# Mutating a minibinder against an Acidobacteriota HMA domain-containing protein

The target was an HMA domain-containing protein from an Acidobacteriota bacterium.

Target sequence: MTKTQIRFRLKRPLNEELMPRVADAHSIYGIMRVQVAPSGQEIIVDYDASRHMTGDVGATLKRGGLPVELEK

Starting binder: SKEAKKLAVMINFINRVGDLNIDFQKKLDRGYDKLEASGDDDDKTKKYLKEIRKLAREFKKKVDKEYEKFLREIRKVQ

A model of the two together, with the target as the first chain:
Amino acid sequence: MTKTQIRFRLKRPLNEELMPRVADAHSIYGIMRVQVAPSGQEIIVDYDASRHMTGDVGATLKRGGLPVELEK
Amino acid sequence: SKEAKKLAVMINFINRVGDLNIDFQKKLDRGYDKLEASGDDDDKTKKYLKEIRKLAREFKKKVDKEYEKFLREIRKVQ
Repeated sequence: MTKTQIRFRLKRPLNEELMPRVADAHSIYGIMRVQVAPSGQEIIVDYDASRHMTGDVGATLKRGGLPVELEK
Repeated sequence: SKEAKKLAVMINFINRVGDLNIDFQKKLDRGYDKLEASGDDDDKTKKYLKEIRKLAREFKKKVDKEYEKFLREIRKVQ
């Protein structure tokens, strides 16, 4: 198990309409936890790089409808 | 404020789904390990794929229940 954490900035404030999209992001194999910072401006993803996670996590979140950009 | 309360409700929902997902991902790991260990055994492969699909449906049901709770809580803040 290789736990990796990636931070993303939300391009818009967190709102009620994003909640199903954030929930759906959890079901991706290898994503262990999706968290939101207290400010509501950042999404923090913990995932297992040793599993069948293919492709860019950020691209996957965007395809799911989350308006994110990689932080740093 | 109402905006701070709404944010807290949203963050709480996300955290609760996160807790459900940790359990789901552990079960999914075990399911895929069994699938890999099945080799060319068609019956075992079908069995473990069915188990994995069932895990996904059960996770979805739990998330749907949390989402209904979220909707009720957010309405109380408005």

All structures and binding effects described here came from computation, not from measurement.

## Helix 1 and the target loop after His26

The first step put lysine in place of Asn21, on binder helix 1, and ranked worse than the parent (the best design so far). Asparagine had packed against target His26 and hydrogen-bonded to the backbone of His26, Ile31 and Met32. The longer lysine gave up the packing and the Met32 bond, and binder Gln25 lost part of its hold on the target backbone, which suggested crowding.

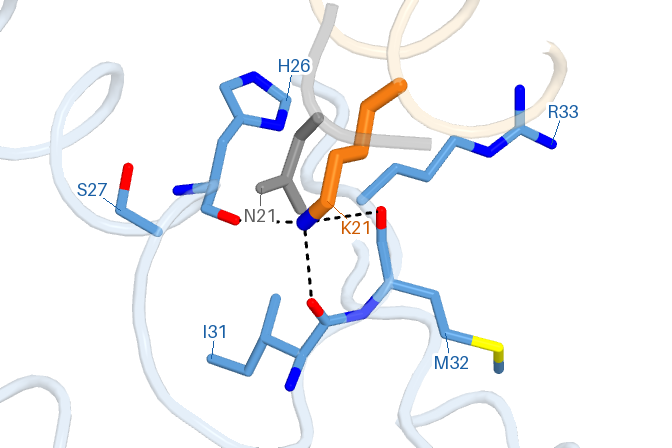
Lysine (orange) in place of Asn21 (gray), with target His26, Ser27, Ile31, Met32 and Arg33 in blue. Here and below, any dashes link polar atoms that lie close in one sampled model; the text counts only contacts that most of the models share.

With glutamate in place of Tyr32, computed binding fell sharply. The ring, farther along helix 1, had rested against target Tyr29, whereas glutamate found no lasting partner. A carboxylate was probably a poor substitute for that aromatic surface.

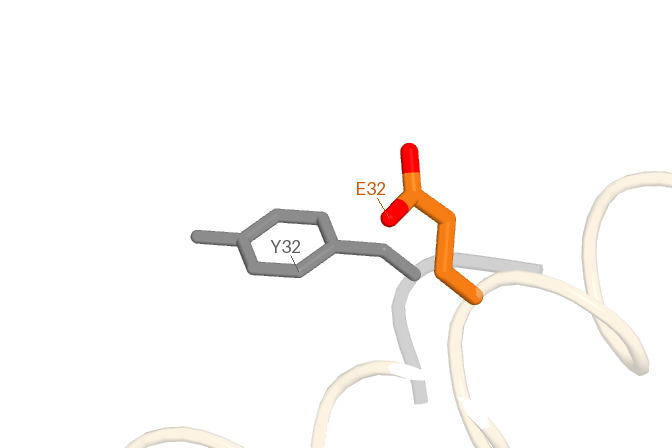
Glutamate in place of Tyr32, with the old binder overlaid on the new pose and no target residue near enough to draw.

Asparagine in place of Gln25 ranked far worse. Glutamine had hydrogen-bonded to the backbone of target His26, Ile28, Gly30 and Ile31 while packing against Ile31 and Met32. The same amide, one carbon shorter, bonded to target Arg51 instead, and binder Leu28 and Asp29 lost contacts with target Tyr29. Reach seemed to matter here.

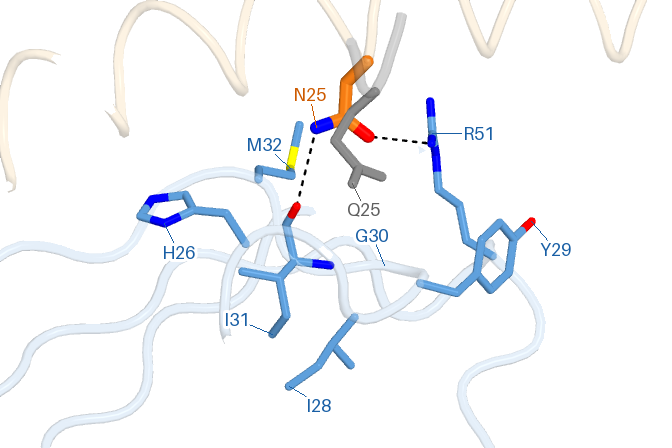
Asparagine in place of Gln25, with target His26, Ile28 through Met32, and Arg51.

Computed binding went down with asparagine in place of Ile22. Isoleucine had only grazed target Met32 and Arg33, and the mutant gained a backbone-to-backbone hydrogen bond with Met32, so the contacts did not explain the decline.

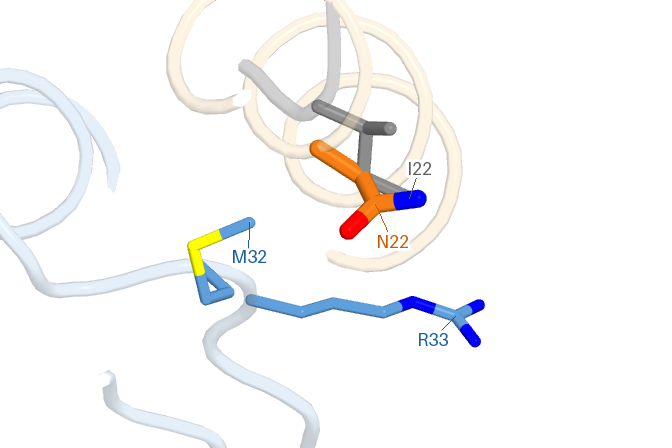
Asparagine in place of Ile22, beside target Met32 and Arg33.

Glutamate in place of Asn21 ranked far below the parent. No reliable pose emerged, leaving no new contacts to inspect. Unlike asparagine, a charged glutamate side chain cannot donate hydrogen bonds, and it may have been both too long and repelled by the target's backbone carbonyls.

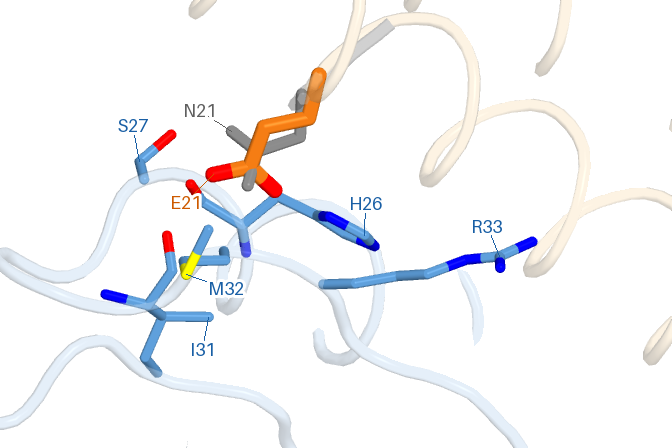
Glutamate in place of Asn21, with target His26, Ser27, Ile31, Met32 and Arg33.

## Along helix 1, facing target Glu16, Ala23 and Arg51

Alanine in place of Val17 sent computed binding down steeply. Valine had sat against Ala23 and His26 on the target's helix, but alanine hardly reached His26. Binder Gln25 also lost its bonds to target His26, Ile28 and Gly30, so valine's bulk may have helped seat the binder helix.

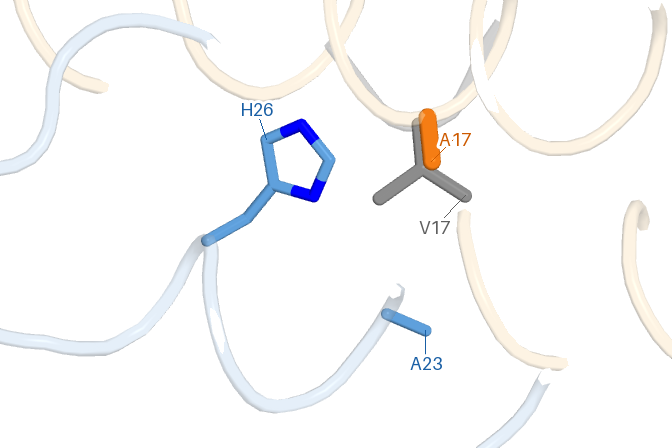
Alanine in place of Val17, opposite target Ala23 and His26.

The next step, leucine in place of Phe13, ranked much worse. The ring had spanned target Met19 and Ala23, while leucine reached only Met19. Binder Asn21 and Gln25 again lost some bonds to the target backbone. Hydrophobicity alone apparently could not replace the breadth of the ring.

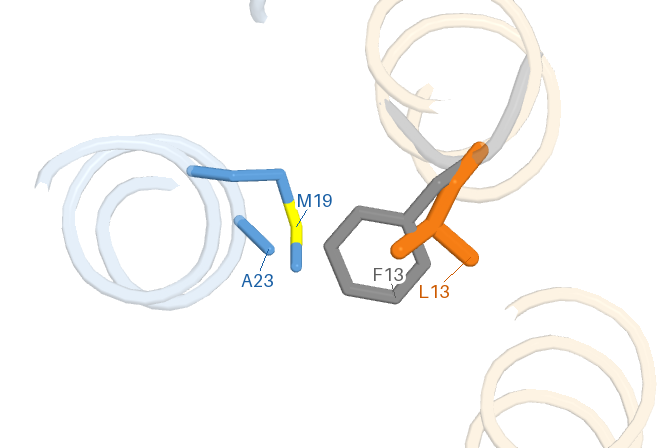
Leucine in place of Phe13, with target Met19 and Ala23.

With asparagine in place of Lys6, near the start of helix 1, computed binding dropped a long way. Lysine had just brushed target Glu16, and asparagine made no persistent contact. Binder Ile74 and Gln78 lost their contacts with that glutamate too, so the positive charge may have helped position it.

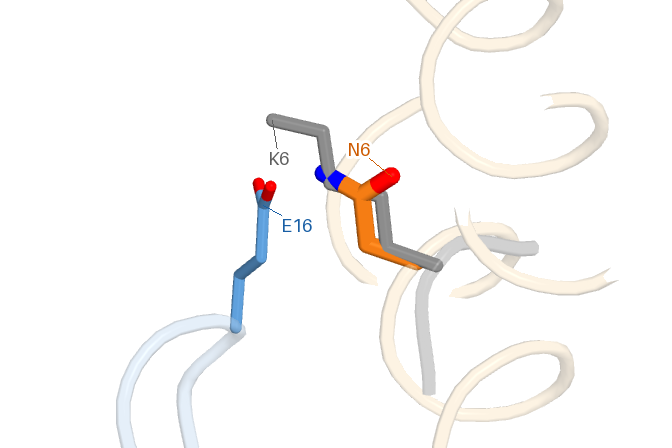
Asparagine in place of Lys6, near target Glu16.

Glutamate in place of Asp29 ranked far worse. Aspartate had formed a salt bridge with target Arg51 and a hydrogen bond to target Tyr29, despite lying near the like charge of target Asp48. Glutamate merely skimmed target Met1 and Arg51. Since the charge was unchanged, the extra carbon probably spoiled the geometry.

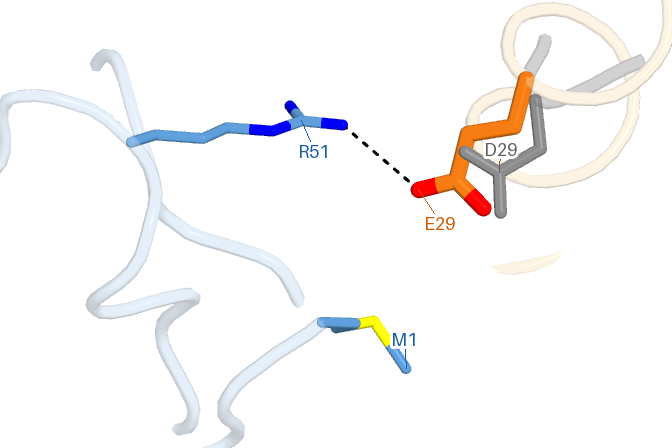
Glutamate in place of Asp29, with target Met1 and Arg51 and the old binder overlaid on the new pose.

## Around target His26 and its neighbors

Alanine in place of Asn21 raised computed binding, and this design became the parent. Alanine still packed against target His26 but gave up all of asparagine's hydrogen bonds to the target backbone. On helix 2, binder Phe59 moved from target Ser27 to His26. Burying an amide means stripping away its water, and those bonds may not have repaid the cost in a space better suited to a methyl group.

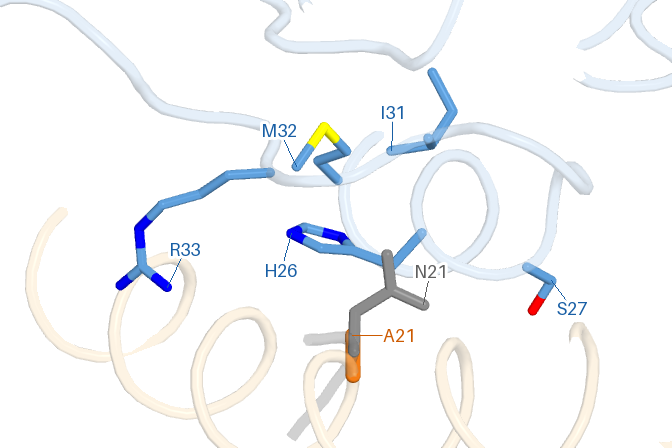
Alanine in place of Asn21, with target His26, Ser27, Ile31, Met32 and Arg33.

Lysine in place of Val63, on helix 2, ranked worse than the new parent. Valine had scarcely met target Ala23. Lysine packed against it, formed a salt bridge with target Asp24 and hydrogen-bonded to target Ser27. These gains did not account for the result, though restraining and dehydrating a flexible, charged side chain could have offset them.

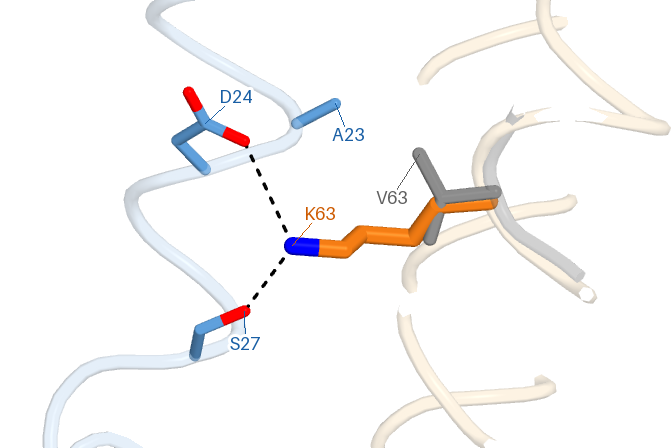
Lysine in place of Val63, facing target Ala23, Asp24 and Ser27.

Valine in place of Ile22 lowered computed binding. It packed against target Arg33, which isoleucine had only grazed, but binder Leu7 and Ile11 lost their packing with target Gly40 and Val36, respectively, and binder Gln25 lost its bond to target His26. Both replacements at position 22 had added a local contact and ranked worse, hinting that isoleucine helped indirectly, perhaps by supporting the helix better.

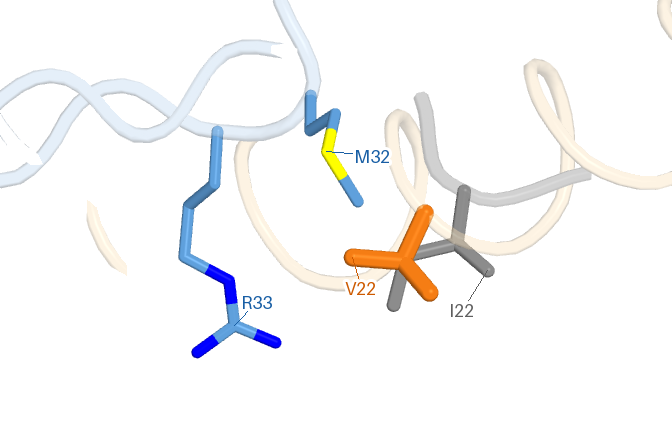
Valine in place of Ile22, beside target Met32 and Arg33.

Valine in place of Arg30 ranked better and was carried forward with Ala21. Neither side chain at this helix 1 position made sustained contact with the target, and elsewhere binder Ile11 lost its packing against target Pro38. The contacts offered no explanation, although an effect of removing a positive charge was possible.

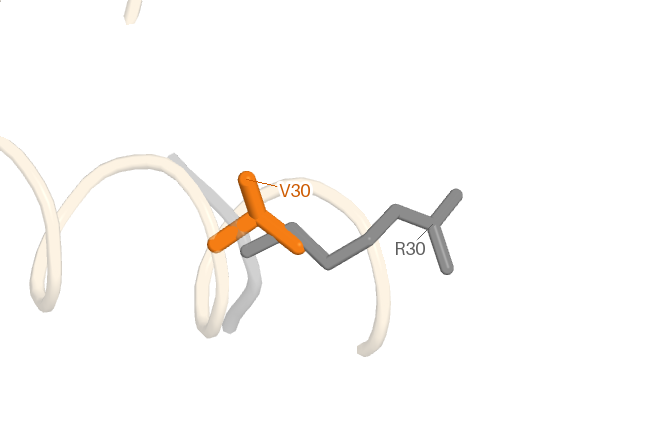
Valine in place of Arg30, with no target residue near enough to draw.

With lysine in place of Ala21, computed binding went far down. Lysine hydrogen-bonded to the backbone of target His26, Ile31 and Met32, but the pose shifted. Binder Phe13 and Val17 came away from target Ala23, even as binder Lys6 gained a salt bridge to target Glu16. As in the first step, a long side chain here seemed to unseat its neighbors.

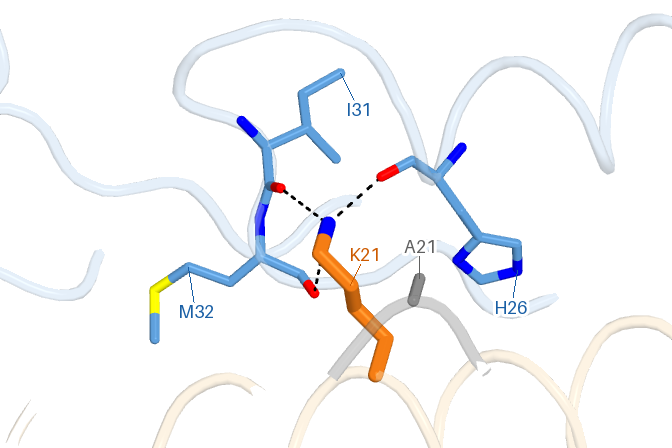
Lysine in place of Ala21, with target His26, Ile31 and Met32.

Glutamine in place of Val17 ranked much worse. It kept the packing against target Ala23 and His26 and added a hydrogen bond to the Ala23 backbone. However, binder Phe24 left target Ser27, and binder Gln25 lost its bonds to target His26 and Ile28. Together with the alanine result, this pointed to a site sized for valine.

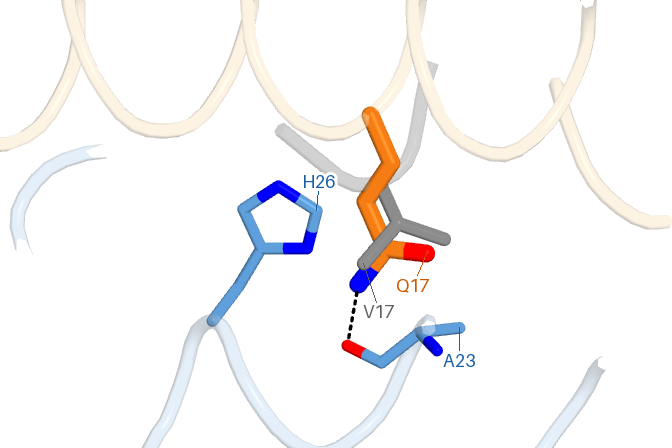
Glutamine in place of Val17, opposite target Ala23 and His26.

## Helix 2 against the target helix

Lysine in place of Val63, now on the parent carrying Val30, left computed binding about level. A glancing contact with target Ala23 again became packing, joined by the salt bridge to target Asp24 and the hydrogen bond to Ser27. On neither parent did these contacts bring an advantage.

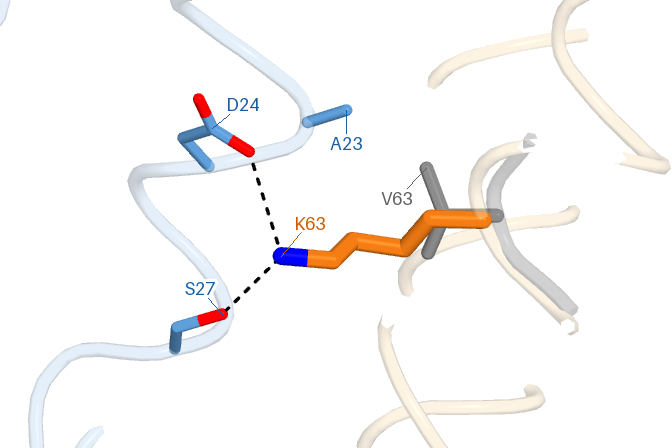
Lysine in place of Val63, with target Ala23, Asp24 and Ser27.

Phenylalanine in place of Tyr67 ranked about the same and was not kept. The ring stayed against target Pro20 and also reached Met19, suggesting that the hydroxyl contributed little on this nonpolar patch.

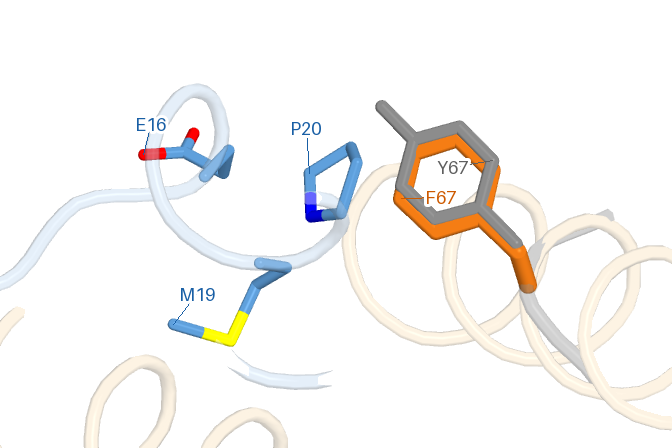
Phenylalanine in place of Tyr67, with target Glu16, Met19 and Pro20.

## Helix 1 and target Gly30 to Arg33

Aspartate in place of Asn15 made little difference to computed binding, so the parent stood. A faint contact with target Arg33 became a hydrogen bond involving the backbone. No salt bridge appeared, which may be why the added charge brought no benefit.

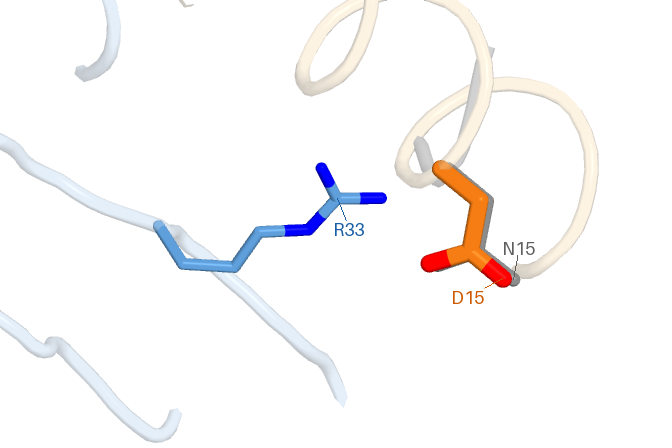
Aspartate in place of Asn15, near target Arg33.

Tyrosine in place of Gln25 ranked roughly level with the parent and was not adopted. It gave up glutamine's bonds to the target backbone, instead packing against target Met1, Gly30, Met32 and Asp48 and hydrogen-bonding to Asp48. Packing also rearranged along the earlier part of helix 1. The ring's new contacts plausibly compensated in a way that the short asparagine could not.

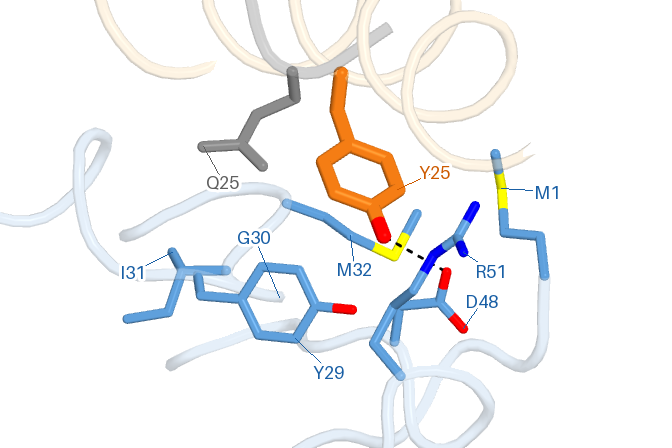
Tyrosine in place of Gln25, with target Met1, Tyr29 through Met32, Asp48 and Arg51.

## The interface as a whole

The best design carried alanine in place of Asn21 and valine in place of Arg30. It ranked far better than the start, and its interface was predicted with confidence.

Final binder: SKEAKKLAVMINFINRVGDLAIDFQKKLDVGYDKLEASGDDDDKTKKYLKEIRKLAREFKKKVDKEYEKFLREIRKVQ

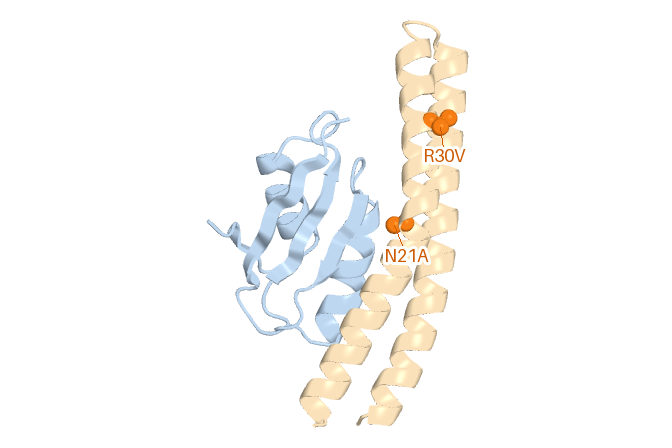
The final complex, with the target pale blue, the binder pale orange, and the side chains of binder Ala21 and Val30 as orange spheres.

The predictions favored a nonpolar face on binder helix 1, with Leu7, Met10, Ile11 and Ile14 covering the target surface around Met19, Val22, Val36 and Gly40. Against target Met19, Ala23 and His26, size mattered: the binder did best with an aromatic ring at 13, valine at 17 and a small alanine at 21. Helix 2 added packing through Phe59, Tyr67, Phe70 and Ile74, and phenylalanine served about equally well at 67.

Toward the target loop, the predictions favored a far-reaching glutamine or tyrosine at binder position 25, and tyrosine at 32 against target Tyr29. Binder Asp29 and Asp33 paired with target Arg51, with the shorter acid strongly preferred at 29. Binder Lys6, Ile22 and Val30 were also favored despite making little or no direct contact.

The changes to avoid, by these predictions, were long or charged side chains at binder position 21, smaller ones at 6, 13, 17, 22 or 25, glutamine at 17, and glutamate at 29 or 32. An added hydrogen bond or salt bridge was a poor guide to computed binding, which appeared to depend more on side chains fitting the space available.